Client: The target is a rhodanese domain-containing protein from Entamoeba: MDIEVDYINDEQLIQLMKDEKIKLQIFDVRSSDVGTCVIHGAINYRVTELMKKIPQILEKYHNYNYIVVHCMRSQQRGPKCARALKEAFITSKYFSTSNVSIVILAGGFSNFFNKHFQEEDLFDSIE

The starting minibinder is: RRLTPEEILRALERSDALDNLLLALNAAIYLGDDESAERIFRRLVAGMREDPENRRQVREYLRRGAPPHPAVEALEREAGRYV

In silico complex, binder last:
């Protein structure tokens, strides 16, 4: 079974973040490279933590519009976590009644930061 | 807690991860903070001496079109000293 996960780009993510009608949760799966700065509203779970939390994530967020997953560049860790989460969603009791889109942020934290770090309200401290 | 661009720069500088220092360099350049850019440049040079993986990360940063700045030019010259 091939699990494909769609991507959204930085500008699409910002549109979702600013749309009050959209229920959105971002998961940042960076580990040593997370520092103290995340995209606004993101929860940082390193890969192993996210994998352990998949049941709780699905229980809490299955009724959201979007779950966005990323790492620093969204080339390895982010896609791995997003596929695992989507596979679990498809096989969960929530799949038949929920329409959440599980997607990857293209370019990850690095691209988002370099293009947008001077824009107000897009970043949180996690210290 | 929301961060200002200057606070973000300080937060990235506290990280030991080279990728965060490269983001900090970009932030310093975009903010016109030449003192911070110089400080970060020196740390990147030291990092390249210590670890070949840091050299690879710096070369990738330069290949992706780093912002124009004397610190980036100096970093390119320093990276060119390695095989």
């Amino acid at each position: 079974m091939d699990i494909e996960v769609d991507y959204i780009n930085d500008e699409q993510l910002i549109q979702l973040m600013k749309d009050e009608k959209i229920k959105l949760q971002i998961f940042d799966v960076r580990s040593s490279d997370v520092g103290t700065c995340v995209i606004h509203g993101a929860i940082n779970y390193r890969v192993t933590e996210l994998m352990k939390k998949i049941p709780q994530i699905l229980e809490k967020y299955h009724n959201y519009n979007y779950i966005v997953v990323h790492c620093m560049r969204s080339q390895q860790r982010g896609p791995k976590c997003a596929r695992a989460l989507k596979e679990a969603f498809i096989t969960s009791k929530y799949f038949s009644t929920s329409n959440v889109s599980i997607v990857i942020l293209a370019g990850g934290f690095s691209n988002f930061f370099n293009k947008h770090f001077q824009e107000e309200d897009l970043f949180d401290s996690i210290e | 807690r929301r961060l200002t661009p200057e606070e973000i720069l300080r937060a990235l500088e506290r990280s030991d991860a080279l990728d965060n220092l490269l983001l900090a360099l970009n932030a310093a350049i975009y903010l016109g903070d030449d003192e911070s850019a110089e400080r970060i440049f020196r740390r990147l040079v030291a990092g390249m001496r210590e670890d070949p993986e840091n050299r690879r990360q710096v070369r990738e940063y330069l290949r992706r079109g780093a912002p124009p700045h004397p610190a980036v030019e100096a970093l390119e010259r320093e990276a060119g000293r390695y095989v």

Consultant: All structures here are computer models, and every effect on binding is predicted from them rather than measured.

Client: The first trial is L12->M in the binder. What does it do?

Consultant: It is predicted to improve binding. L12, in helix 1, touches the target's F113; methionine keeps that contact and also reaches C37. Its longer, flexible chain probably fits this hydrophobic surface better. The variant becomes the parent sequence, on which the next mutation is made.

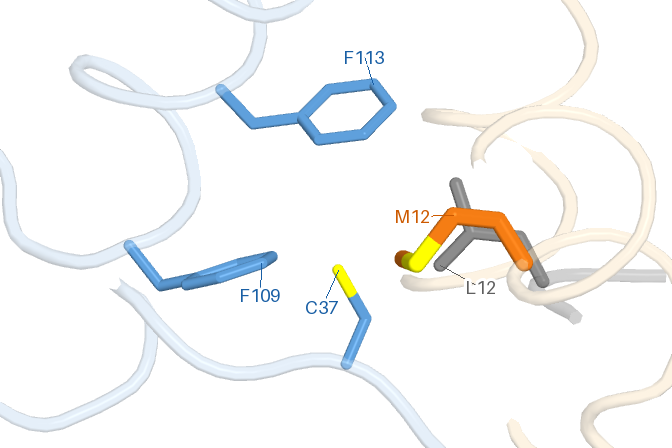
L12->M, with the old side chain gray, the new one orange, and target residues C37, F109 and F113 blue. Throughout, dashed lines are the polar contacts of just the one model drawn; the text follows the consensus of the predictions, so the two can differ.

Client: What about M12->Y at the same position?

Consultant: The predicted effect is strongly negative. Where methionine lies against the target's C37 and F113, tyrosine leaves the binder without a reliable placement. A rigid ring with a polar tip may not fit there. M12 stays.

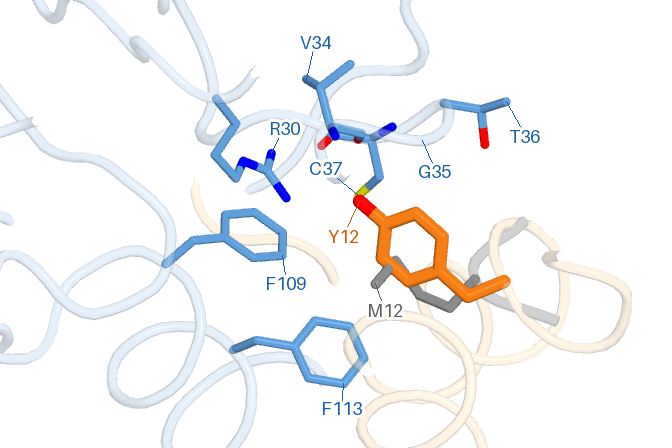
M12->Y overlaid on the parent's pose, near target residues T36, C37, F109 and F113.

Client: And L23->A, in helix 2?

Consultant: It is predicted to be highly deleterious. L23 nestles among the target's M72, F109, S110 and F113, and with alanine no convincing complex emerges. A methyl group presumably cannot fill that space, so leucine is retained.

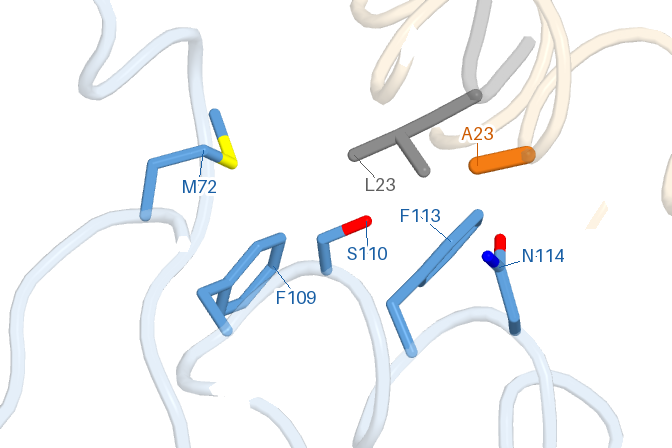
L23->A beside target residues M72, F109, S110 and F113.

Client: How do L23->H and R64->E fare together?

Consultant: They are predicted to impair binding severely, and neither is kept. Histidine meets the same target residues as leucine, but its polar ring may suit these largely hydrophobic neighbors poorly. In helix 4, R64 sits near the target's like-charged R73, while E64 has no lasting contact. The binder's P5 also loses the target's F117 and Q118. This trial alone cannot separate the two mutations.

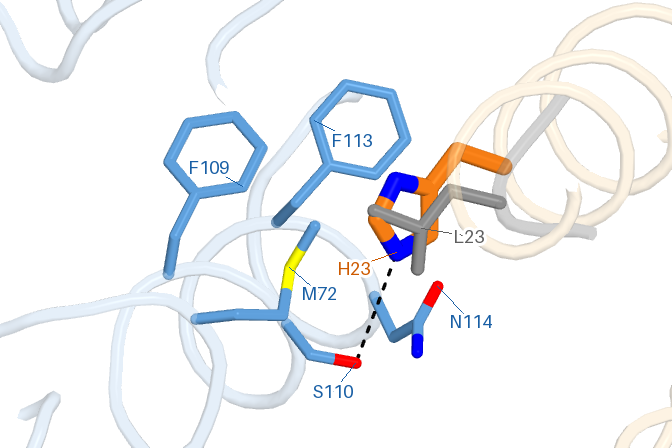
L23->H among target residues M72, F109, S110 and F113.

Client: What happens with L3->H plus M12->W?

Consultant: The predicted effect is very negative, so the parent sequence stands. Its loop residue L3 touches the target's D124 and S125 and shares a backbone hydrogen bond with F123; the variant has no dependable docking arrangement. Tryptophan may be too bulky at position 12, as tyrosine seems to be, though histidine could contribute.

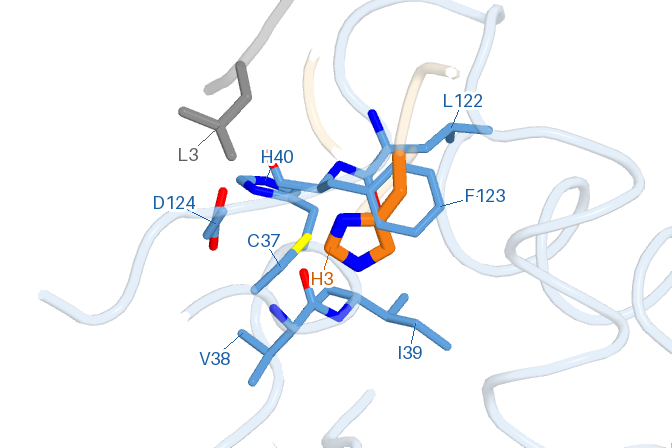
L3->H overlaid on the parent's pose, near target residues H40, F123 and D124.

Client: What about R1->G with Y30->R?

Consultant: This pair is predicted to be beneficial, and both enter the parent sequence. Position 1 loses its backbone hydrogen bond to the target's S125. In helix 2, the new arginine preserves tyrosine's contact with the target's F117 and adds a hydrogen bond to the backbone of N114. A long aliphatic stem ending in hydrogen bond donors could explain the gain, but neither mutation is tested alone.

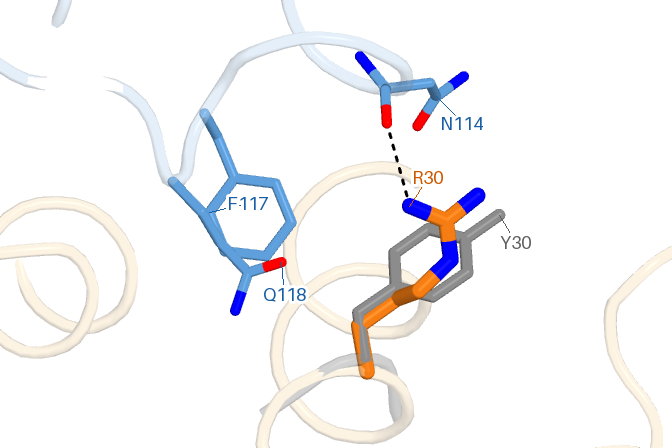
Y30->R beside target residues N114, F117 and Q118.

Client: How does I8->F combined with D19->P turn out?

Consultant: It is predicted to be strongly deleterious and is dropped. In the parent sequence, I8 rests against the target's F113 and F123, while D19 forms a salt bridge with R73 despite the target's nearby D33. The variant cannot be placed with confidence. Phenylalanine may crowd the aromatic patch, and proline removes the charge and may disturb helix 2; either could be responsible.

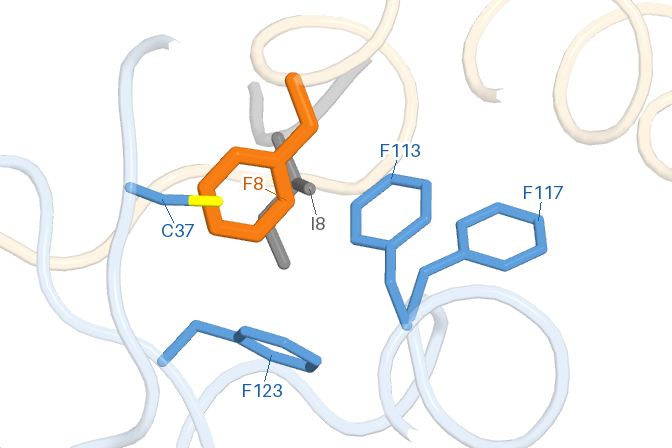
I8->F among target residues C37, F113, F117 and F123.

Client: And R64->E by itself?

Consultant: It is predicted to be neutral, so R64 remains. The mutation removes a positive charge near the target's R73, but glutamate finds no stable partner. Although the parent sequence has since changed, this points to L23->H as the likely problem in the earlier pair.

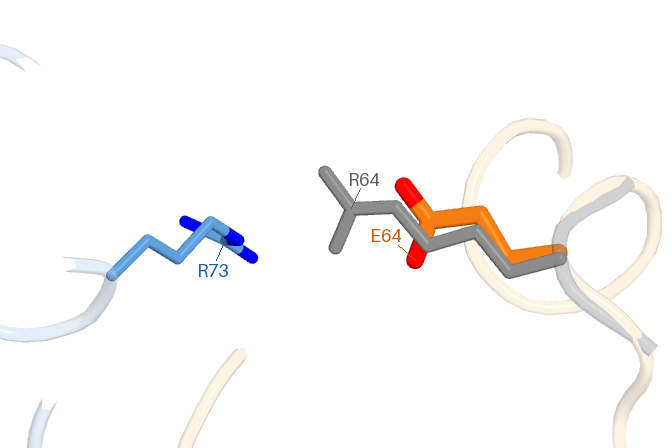
R64->E with target residue R73.

Client: What does L23->A do alongside A27->E?

Consultant: Binding is predicted to suffer greatly, and both are discarded. The parent's L23 and A27 both touch the target's F113, with A27 also against F117; the variant yields no trustworthy bound model. L23->A is already very damaging alone, so the glutamate's share is unknown.

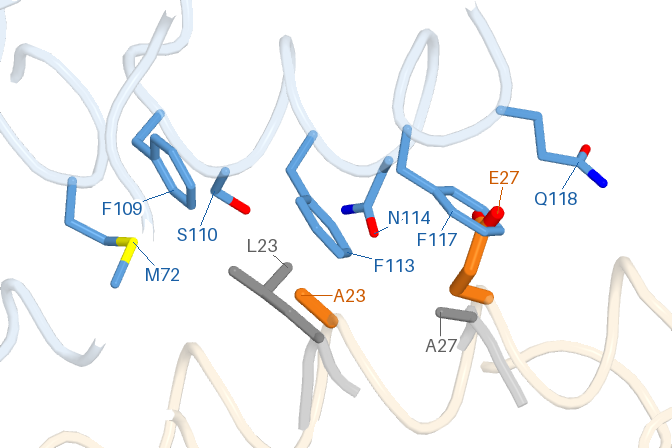
L23->A and A27->E overlaid on the parent's pose, near target residues M72, F109, F113 and F117.

Client: What about I8->L?

Consultant: The predicted effect is positive, and L8 joins the parent sequence. Leucine keeps the target's F113 and F123 and adds F117, although the binder's M12 loses C37. Moving the side chain's branch outward apparently fits the phenylalanine cluster better without adding volume. Leucine also generally favors helices.

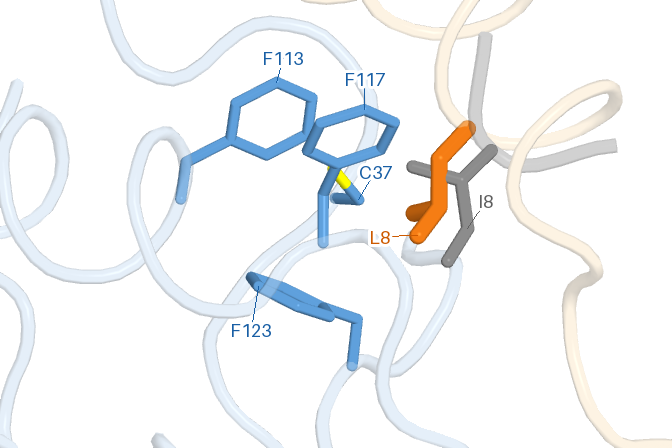
I8->L among target residues C37, F113, F117 and F123.

Client: How do M12->F and V58->L perform?

Consultant: They are predicted to impair binding sharply and are not adopted. Phenylalanine retains methionine's current target partners, F109 and F113, and adds C37. However, hydrogen bonds from the binder's A11 and N20 to the target's T36 and D33 disappear, suggesting that the ring displaces the binder from this loop. Position 58 makes no persistent target contact either way, but an effect on the fold cannot be excluded.

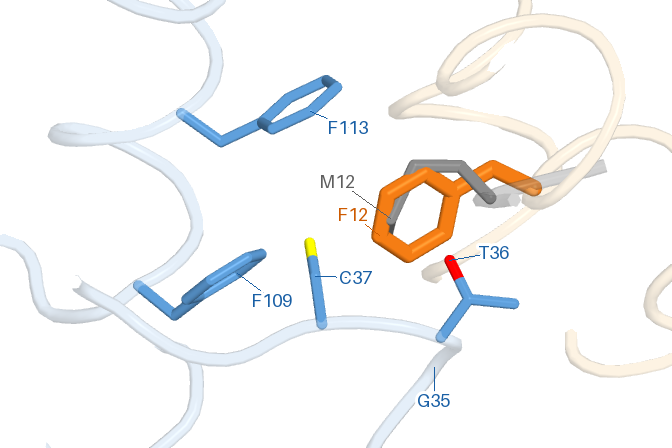
M12->F near target residues T36, C37, F109 and F113.

Client: What comes of E76->R, in helix 5?

Consultant: Predicted binding is essentially unchanged. Neither side chain engages the target, which probably explains why the charge reversal is tolerated, even as the binder's R2 loses a contact with the target's D121. E76 stays.

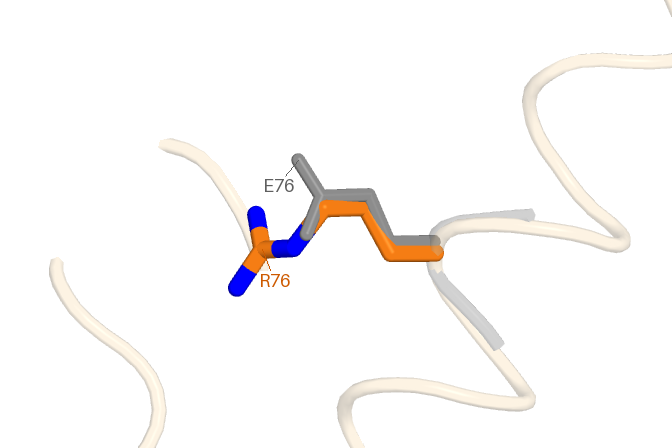
E76->R, with no target residue close enough to draw.

Client: And R59->A, in helix 4?

Consultant: This mutation is predicted to be neutral and is not carried forward. Neither arginine nor alanine holds a target contact. The binder's L8 picks up the target's C37, without evident benefit.

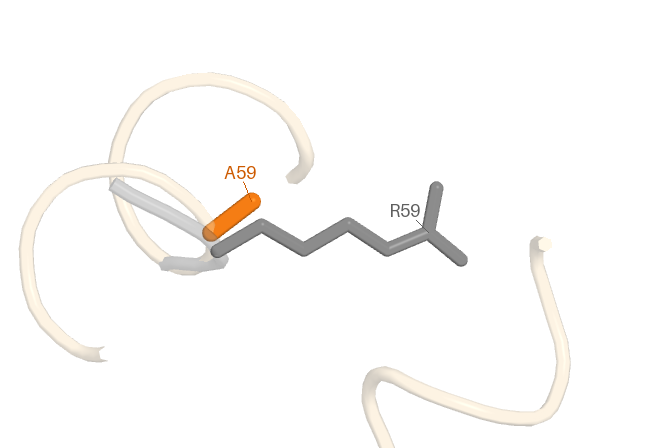
R59->A, with no target residue within drawing range.

Client: What is the effect of L18->T?

Consultant: There is little predicted change, and L18 is kept. Although it belongs to helix 2, this position has no regular target partner with either residue. Elsewhere, the binder's M12 gains the target's C37 while A17 loses D33.

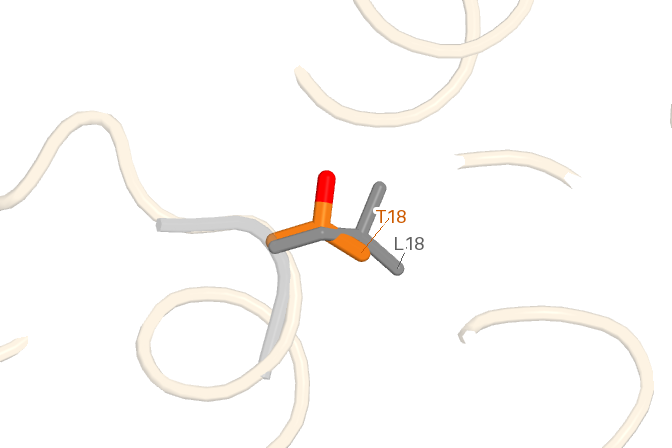
L18->T, with no target residue near enough to show.

Client: How about L3->V?

Consultant: It is predicted to be deleterious. L3 lies against the target's S125, whereas valine only grazes F123 and S125, and the binder's M12 loses F109. The shorter side chain seems to lack the reach this loop position needs, so L3 remains.

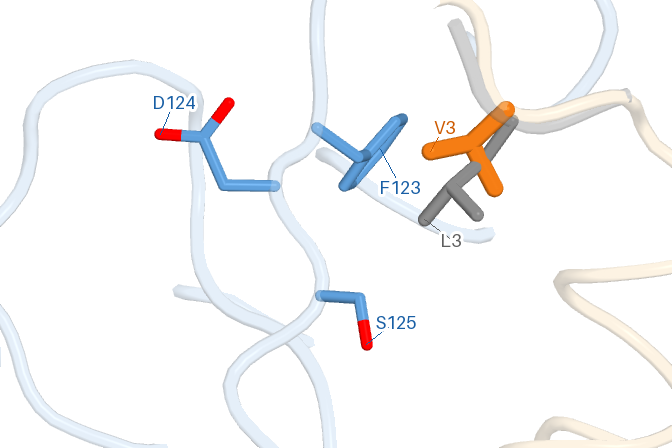
L3->V beside target residues F123, D124 and S125.

Client: What does E6->R do in helix 1?

Consultant: The predicted effect is neutral, leaving the parent sequence as it is. Position 6 has no sustained target contact with either charge. The binder's M12 gains the target's C37 and R2 loses its packing against D121, with no clear net consequence.

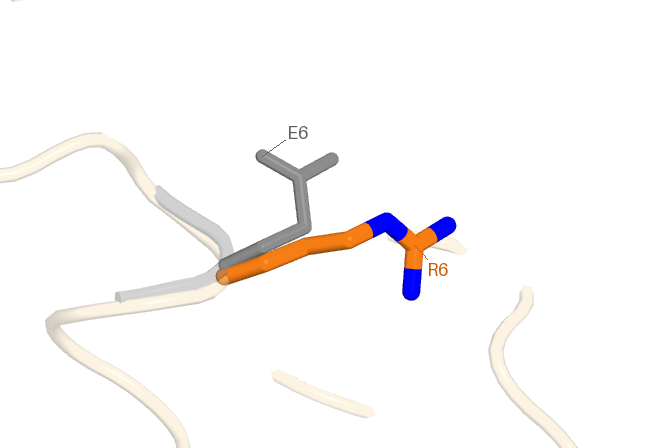
E6->R, with no target residue close enough to appear.

Client: And A27->L?

Consultant: It is predicted to impair binding greatly, so alanine stays. Both residues touch the target's F113 and F117, but with leucine the binder's L3, P5 and M12 lose the target's S125, F117 and F109, respectively, although M12 gains C37. The larger side chain plausibly acts as a wedge where helix 2 needs to sit close.

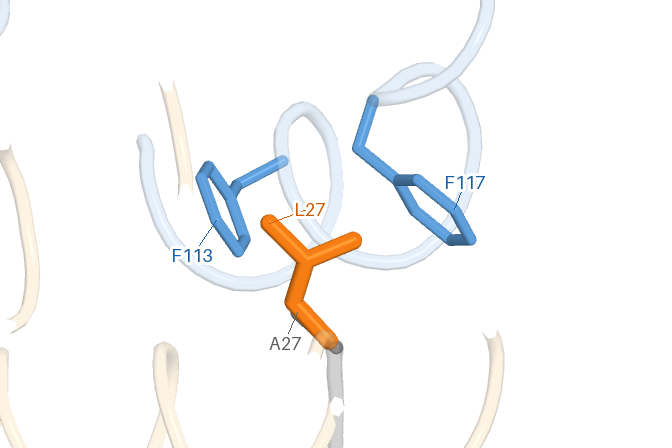
A27->L against target residues F113 and F117.

Client: What about N20->Q?

Consultant: The predicted effect is negative, and N20 is retained. Asparagine forms a hydrogen bond with the backbone of the target's D33; glutamine instead leans on G35. The binder's L3 and M12 also lose the target's S125 and F109, while L8 and M12 gain C37. The extra methylene probably carries the amide past its hydrogen bond partner.

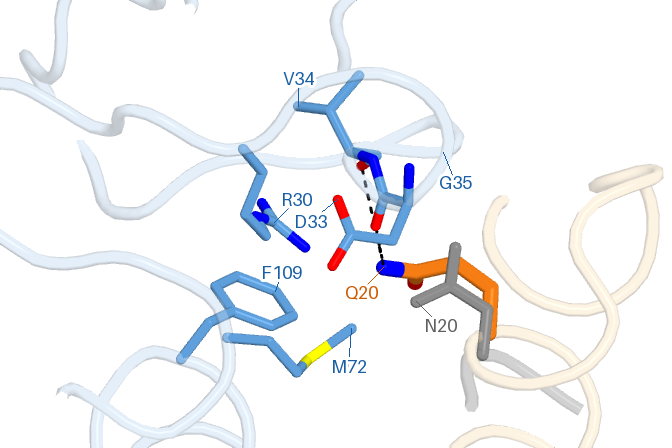
N20->Q near target residues D33, V34 and G35.

Client: Which design comes out best overall?

Consultant: The one carrying R1->G, I8->L, L12->M and Y30->R. It has a confidently modelled interface and is predicted to bind far better than the start. Its sequence is: GRLTPEELLRAMERSDALDNLLLALNAAIRLGDDESAERIFRRLVAGMREDPENRRQVREYLRRGAPPHPAVEALEREAGRYV

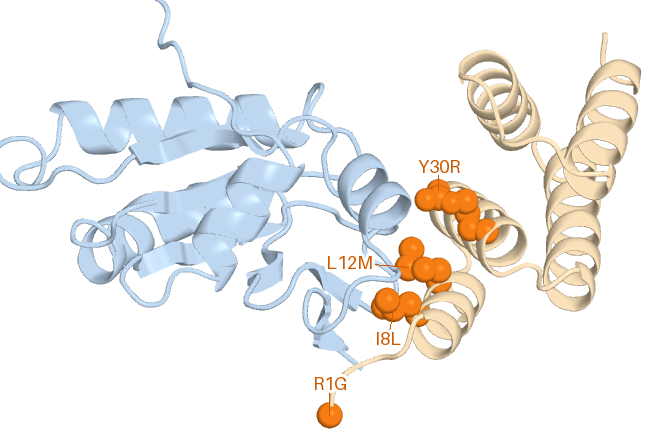
The final complex, with the target pale blue, the binder pale orange and the changed side chains as orange spheres.

Client: So what does this target want from a binder?

Consultant: The predictions favor closely fitted, nonaromatic hydrophobic side chains against the target's F109, F113, F117 and F123: leucine at binder positions 8 and 23, flexible methionine at 12, and small alanine at 27. Around that core, they favor leucine at 3 and asparagine at 20, which bonds to the target's D33 backbone. Arginine at 30, favored together with glycine at 1, reaches the target's N114 backbone. The binder's R14 and D19 keep salt bridges to the target's E127 and R73, though their individual worth is untested.

The predictions argue against aromatic rings at 12, shrinking 23 or probably making it polar, enlarging 27, shortening 3 and lengthening 20. The mutations tried at 6, 18, 59, 64 and 76 make little difference, so the expected gains lie mainly in refining the fit around the target's phenylalanines.